Biochemist: The design is a nanobody against a NUDIX hydrolase from Actinomycetes, possibly just one domain of it.

The target sequence: MMLHRKTDELTQWEIPGGKLEPGEEPEQTAVRELREEVGVEVDIERRLGEREFFQGDCRMVYTWFLAAITSGRPEPLEPIHDRLSYHHVAEWADMVDQLSPNSRNFISEVSRGGISL

The starting binder: QVQLVESGGGLVQAGDSLTLSCAASGRTDTLFRMGWFRQHPGKEREFVASIYWSSGSTYYADSVKGRFTISRDDVKNMVYLQMNSLKPEDTAVYYCAAQRTFRSEVKAEYYSYWGQGTQVTVSS

Backbone model:
């Protein structure tokens, strides 16, 4: 599941998620962000991986999870997101130019066998 | 599959200390949390303590804070419950439990794997 970000500064498809809040574990952040951005409750089924990336001078550490929706109907709840869509991972290769850096890094790991779905 | 085996239960006097151990085997790399629950006679299982498998962060029921400590040895796949200043009201069957699918709540129904339990009896 992906969210389409459309702001005056940026248009891209991205995986739902966000930054840790103080005192949160990454799993808690994932559940909270899906609740806030998409309006769903989830079970976190697996850790898929964790990777360090640099964007300019900023060091970014991403943790990826496999989640299953347990309740709620997915919809984009934040003003920065105008659409929500489902894509098979195989389809991401055809849309790389439209993906966020984090989403590109994720599909790169899946393609090289670093993450097993 | 994950298998859990508790040990270390027994009979002690009020004020004593006791350490429970839980050996986890199988696909433990898939776990999100492990924890301890206890069941008083005629009552439902209640949460005691939990530990996040990857980070080691801990959480405790109010009734045991400051007296009990949960810890892990990730090399041996062991989880421990150090119980200090034991009281007769701590008398229960203690269960080790493991969570394969993460939910934030510490309810027993969100834990997938359970040990057989170990009796702790605290005499006055």
């Amino acid at each position: 599941m992906m969210l389409h970000r459309k702001t005056d500064e940026l248009t891209q498809w991205e995986i739902p998620g966000g930054k840790l809040e103080p005192g949160e574990e990454p799993e808690q952040t994932a559940v909270r962000e899906l609740r806030e951005e998409v309006g769903v409750e989830v079970d976190i089924e697996r850790r898929l991986g964790e990777r360090e990336f640099f964007q300019g001078d900023c060091r970014m550490v991403y943790t990826w999870f496999l989640a299953a929706i347990t309740s709620g109907r997915p919809e984009p709840l934040e003003p920065i997101h105008d659409r929500l869509s489902y894509h098979h991972v195989a389809e991401w290769a055809d849309m790389v130019d439209q993906l966020s850096p984090n989403s590109r890094n994720f599909i790169s790991e899946v393609s090289r066998g670093g993450i097993s779905l | 599959q994950v298998q859990l085996v508790e040990s270390g239960g027994g009979l002690v006097q009020a004020g004593d200390s006791l350490t429970l151990s839980c050996a986890a085997s199988g696909r433990t790399d898939t776990l999100f949390r492990m924890g301890w629950f206890r069941q008083h006679p005629g009552k439902e299982r209640e949460f005691v303590a939990s530990i996040y498998w990857s980070s080691g962060s801990t959480y405790y029921a109010d009734s045991v804070k400051g007296r009990f400590t949960i810890s892990r040895d990730d090399v041996k796949n062991m989880v421990y419950l150090q119980m200090n200043s034991l009281k007769p009201e701590d008398t229960a069957v203690y269960y080790c439990a493991a969570q394969r699918t993460f939910r934030s709540e510490v309810k027993a129904e969100y834990y997938s794997y359970w040990g057989q339990g170990t009796q702790v009896t605290v005499s006055s």

How does it sit on the target?

Structural biologist: Binder F32, in CDR1, lies against target E27, F65 and the strand from I44 to R47. In CDR3, F102 rests on target E27, Q28, V31 and I44, while T101 touches target D43 and R103 forms a salt bridge with it. In CDR2, Y52, S55 and S57 gather around target E25. Numbering is sequential along each chain and follows no antibody scheme. All structures and outcomes here are computed, and none is confirmed by experiment.

Biochemist: Take F32L, which replaces the ring lying against target E27, F65 and that strand. Is it neutral as far as binding goes?

Structural biologist: No, it is predicted to be detrimental, so the starting design remains the parent, the best design so far and the base for further edits. The variant has no reliable pose. Leucine is hydrophobic too, but probably cannot cover this patch as a flat ring does.

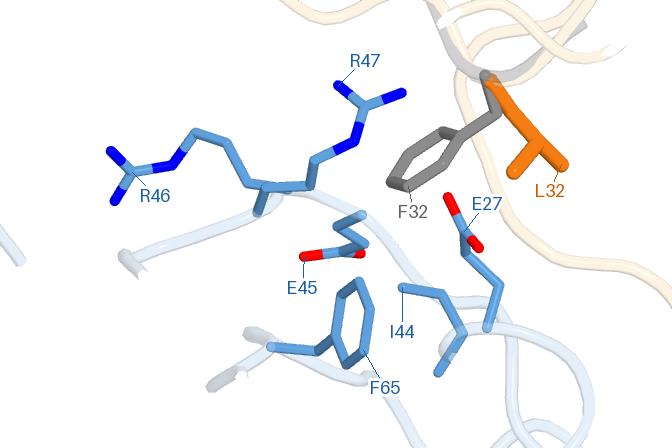
F32L laid onto the parent's pose, with the old side chain gray, the new one orange, and target E27, I44, E45, R46, R47 and F65 blue. Throughout, dashed lines are the polar contacts of just the one model drawn; some don't hold up in repeat predictions, and the text doesn't count them.

Biochemist: Binder Y52 touches target E25, F102 sits between the target's helix and I44, and S104 grazes target Q28. With Y52H/F102L/S104T, how would the binder fare against the parent?

Structural biologist: Likely worse, with no dependable placement. Losing the F102 ring is a plausible cause, but the three edits cannot be separated.

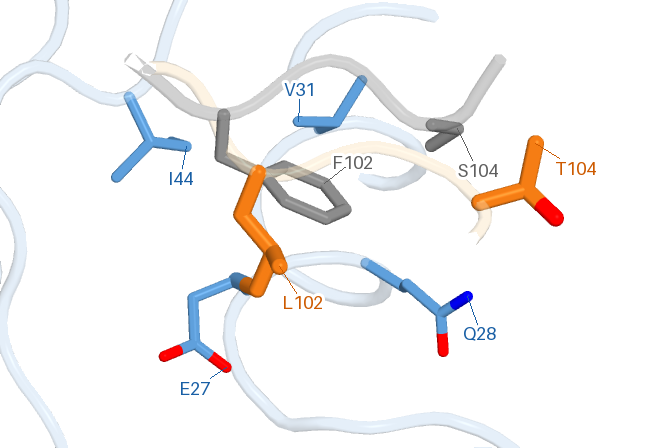
F102L and S104T, with target E27, Q28, V31 and I44.

Biochemist: If the binder carried only S104P, replacing the serine that grazes target Q28, would binding get stronger?

Structural biologist: Yes, it is predicted to get much stronger, and this becomes the parent. P104 packs against target V31. Proline offers a small nonpolar surface and restricts the backbone, so it may also hold CDR3 in a shape that suits the site.

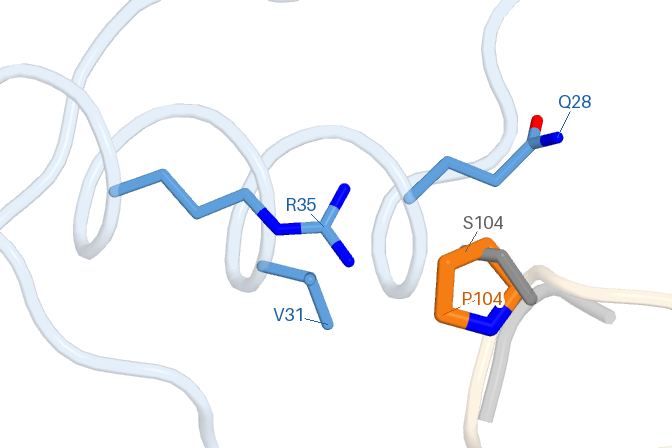
S104P, with target Q28, V31 and R35.

Biochemist: Binder F102 contacts target E27, Q28, V31 and I44, and its backbone hydrogen-bonds to that of I44. Summarise the consequence of F102M.

Structural biologist: Greatly reduced predicted binding, with no trustworthy pose. A flexible methionine presumably fills the space between helix and strand less well than a rigid ring.

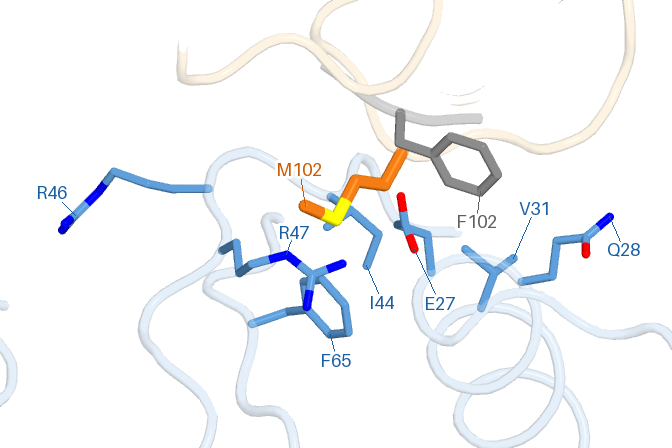
F102M laid onto the parent's pose, with target E27, Q28, V31, I44, R46, R47 and F65.

Biochemist: Is Y52W, at the tyrosine resting on target E25, a neutral change?

Structural biologist: No, it is predicted to be strongly detrimental. The new contacts are uncertain, but the larger double ring may not fit where CDR2 meets the target.

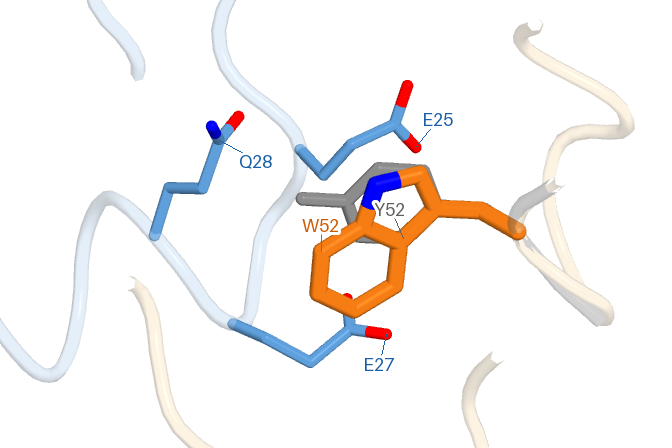
Y52W laid onto the parent's pose, with target E25, E27 and Q28.

Biochemist: F102P replaces the residue that packs on the target's helix and pairs with the backbone of target I44. How would that compare with the parent?

Structural biologist: Likely far worse, and it cannot be placed with confidence. Proline lacks both the aromatic ring and a backbone NH, so it could disturb the packing and the backbone pairing at once.

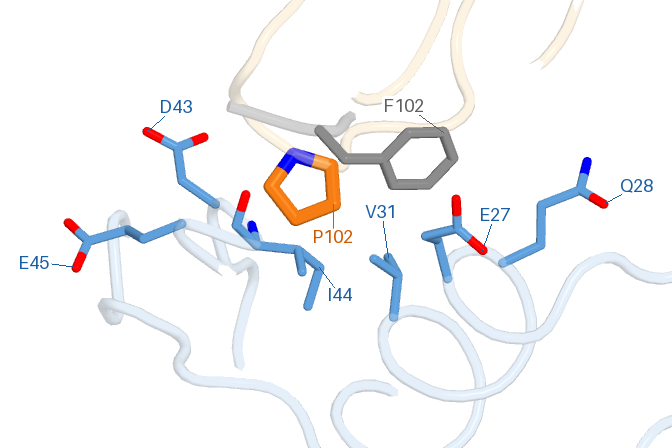
F102P laid onto the parent's pose, with target E27, Q28, V31, D43, I44 and E45.

Biochemist: In the current parent, binder S54 hydrogen-bonds to target R47. Would S54R strengthen binding?

Structural biologist: Yes, modelled binding gets stronger, and S54R joins S104P in the parent. R54 packs against target R47, and binder Y52 gains contact with target E27. The arginines put like charges close together, which would ordinarily cost something. Their flat ends can stack, however, and acidic target residues in the area may offset the repulsion.

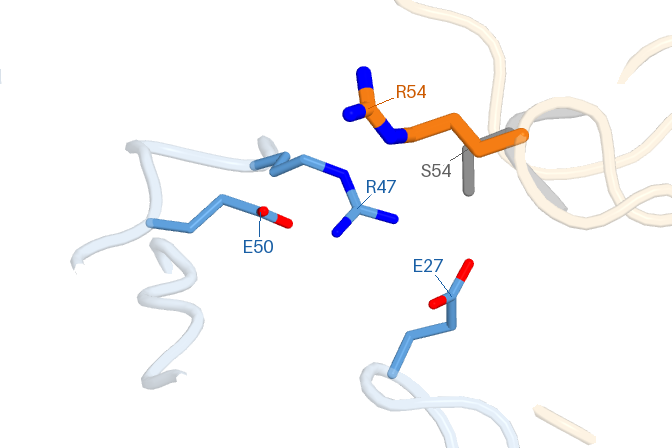
S54R, with target E27, R47 and E50.

Biochemist: Binder F32 now touches target E27, I44, E45, R46 and F65. Sum up the effect of F32Y.

Structural biologist: Sharply reduced binding is predicted, and no convincing pose emerges. Tyrosine adds only a hydroxyl, which suggests that this spot lacks either the room or a partner for it.

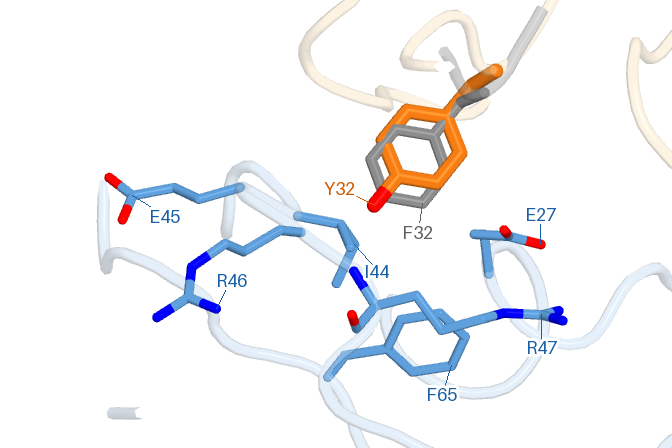
F32Y, with target E27, I44, E45, R46, R47 and F65.

Biochemist: Binder S55 hydrogen-bonds to target E25. Is S55Y neutral?

Structural biologist: Yes, about neutral in the prediction, and it is not carried forward. Y55 lies against target E25, P26 and E27 and hydrogen-bonds to E27, while binder S57 gains packing on E25. But the S55 hydrogen bond goes, as does binder Y52's contact with E27, so gains and losses may cancel.

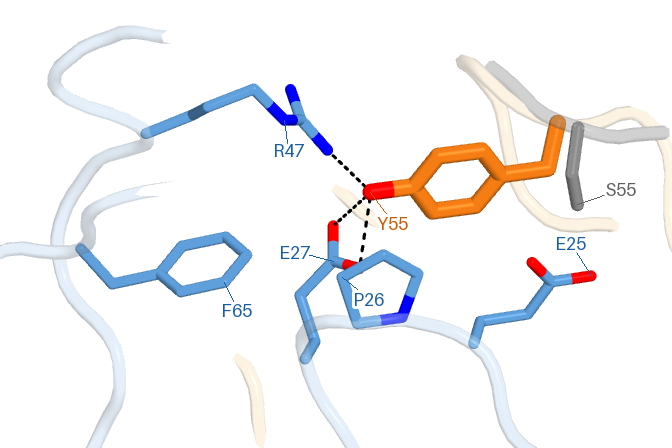
S55Y, with target E25, P26, E27, R47 and F65.

Biochemist: Binder F32 lies on the target's strand, Y52 on its E25 and E27, and F102 between its helix and I44. How would F32I/Y52L/F102A fare?

Structural biologist: Likely far worse than the parent, without a reliable arrangement. Removing all three rings probably strips away much of the packing, though no single edit can be blamed.

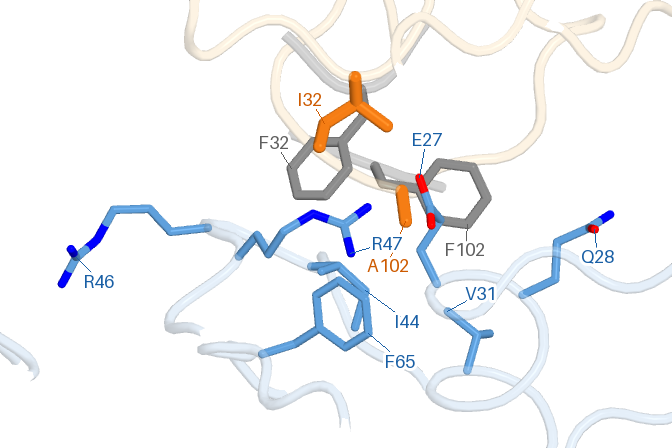
F102A and F32I laid onto the parent's pose, with target E27, Q28, V31, I44, R46, R47 and F65.

Biochemist: Y52F/Y59F/F102Y changes only hydroxyls. Binder Y52 and F102 sit as before, and Y59 brushes target G23, E25 and Q28. Would binding get stronger?

Structural biologist: No, it is expected to weaken greatly, and the pose is uncertain. A hydroxyl at binder position 102 might be unwelcome near target V31 and I44, but either hydroxyl removal could also matter.

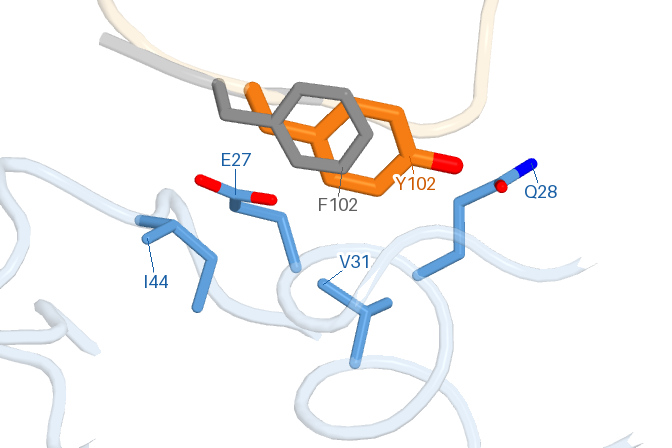
F102Y, with target E27, Q28, V31 and I44.

Biochemist: Summarise F32L on the present parent, where the ring still meets target E27, F65 and I44 to R46.

Structural biologist: Much reduced predicted binding, again with no dependable pose. S54R and S104P apparently do not make up for losing this ring.

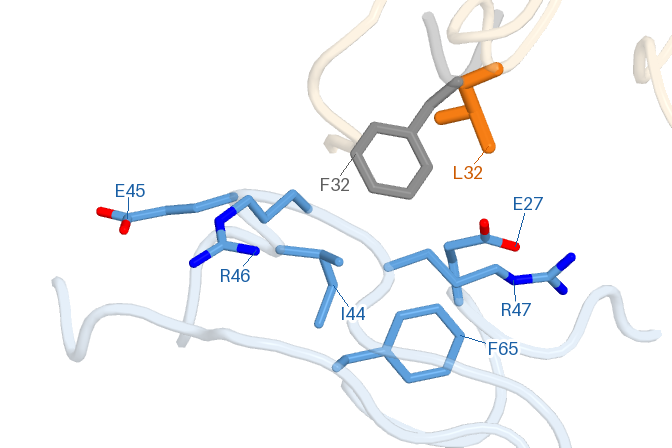
F32L, with target E27, I44, E45, R46, R47 and F65.

Biochemist: Binder Y52 lies against target E25 and E27. Is Y52R neutral for binding?

Structural biologist: No, it is computed to be very detrimental, and its contacts cannot be read reliably. Arginine might seem a natural partner for glutamates, but a compact ring against their carbon chains may matter more here than opposite charge.

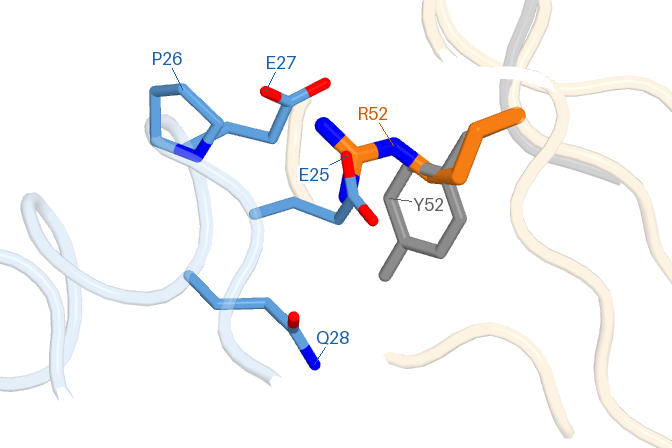
Y52R laid onto the parent's pose, with target E25, P26, E27 and Q28.

Biochemist: Binder T30 has no consistent target contact, Y52 touches target E25 and E27, and T101 now touches target E45. How would T30E/Y52F/T101I fare against the parent?

Structural biologist: Likely better, and all three edits are carried forward. F52 keeps the tyrosine's contacts and adds target Q28, I101 lies against target D43 and E45, and E30 makes no lasting contact. Extra packing may explain the gain, but no edit is isolated. Since Y52F is tolerated here, suspicion for the earlier hydroxyl variant shifts toward Y59F or F102Y.

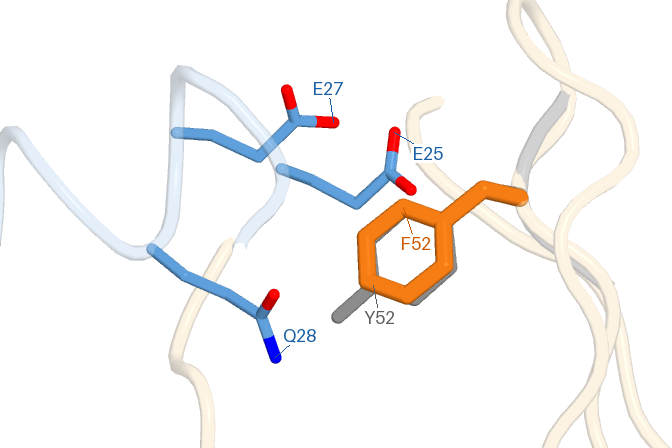
Y52F, with target E25, E27 and Q28.

Biochemist: Binder Y59 now hydrogen-bonds to the backbone of target G23, while F32 and F102 keep their places on the strand and helix. Would F32P/Y59R/F102M bind more strongly?

Structural biologist: No, it is predicted to bind far more weakly, with no credible placement. F102M alone is damaging on an earlier parent, and losing the F32 ring and the Y59 hydroxyl may add to that.

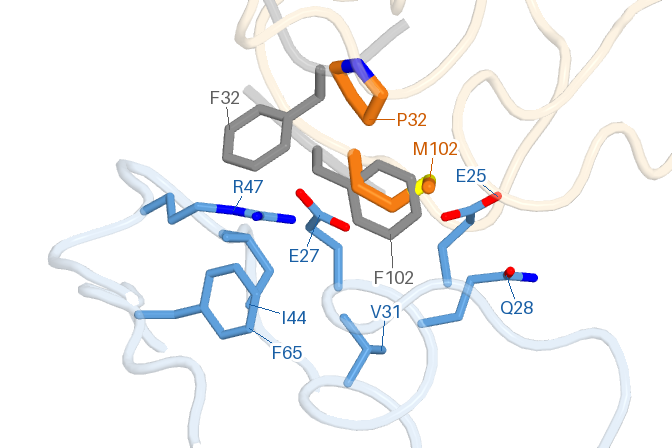
F102M and F32P, with target E25, E27, Q28, V31, I44, R47 and F65.

Biochemist: Sum up F102N, which replaces the ring against target E27, Q28, V31 and I44.

Structural biologist: Greatly reduced binding in the prediction, and the pose is unresolved. Asparagine could in principle keep the backbone hydrogen bond, but a small polar amide probably makes a poor partner for target V31 and I44.

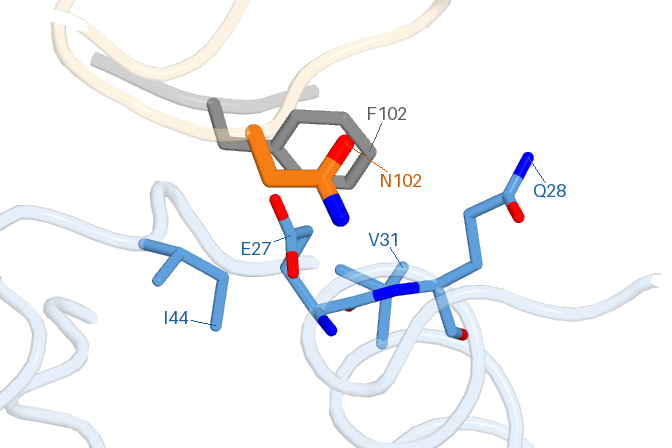
F102N laid onto the parent's pose, with target E27, Q28, V31 and I44.

Biochemist: Which design comes out best overall?

Structural biologist: The one carrying T30E/Y52F/S54R/T101I/S104P. It is predicted to bind far better than the start, although its modelled interface is only moderately confident.

Its sequence: QVQLVESGGGLVQAGDSLTLSCAASGRTDELFRMGWFRQHPGKEREFVASIFWRSGSTYYADSVKGRFTISRDDVKNMVYLQMNSLKPEDTAVYYCAAQRIFRPEVKAEYYSYWGQGTQVTVSS

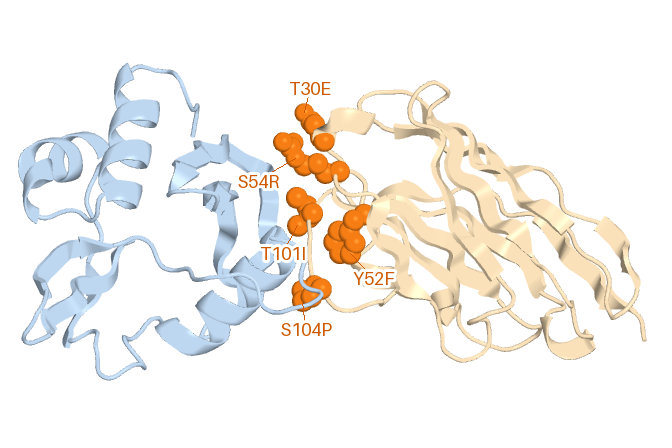
The whole final complex, with the target pale blue, the binder pale orange and the side chains that differ from the start as orange spheres.

Biochemist: So what does this target want from a binder?

Structural biologist: The predictions favor phenylalanine at binder positions 32 and 102, one against the target's strand and F65, the other between its helix and I44, with a backbone hydrogen bond to I44. Every variant that changes either fares worse. They also favor proline at 104, against target V31, and arginine at 54, which in the final design packs on target R47 and forms a salt bridge with target E50. Position 52 suits tyrosine or phenylalanine. Isoleucine fits at 101, though its own contribution is unknown.

Polar contacts surround this packing in the final model. Binder S55 and S57 hydrogen-bond to target E25, Y59 to the backbone of target G23, and R100 to that of target E45. Binder R103 and E105 form salt bridges with target D43 and R35 respectively. Most of these are not tested individually, and tyrosine at 55 brings no net gain.

The predictions argue against replacing either central phenylalanine, even with a similar residue, and against tryptophan or arginine at 52. Despite its many charges, this site appears to reward close fit more than simple charge matching.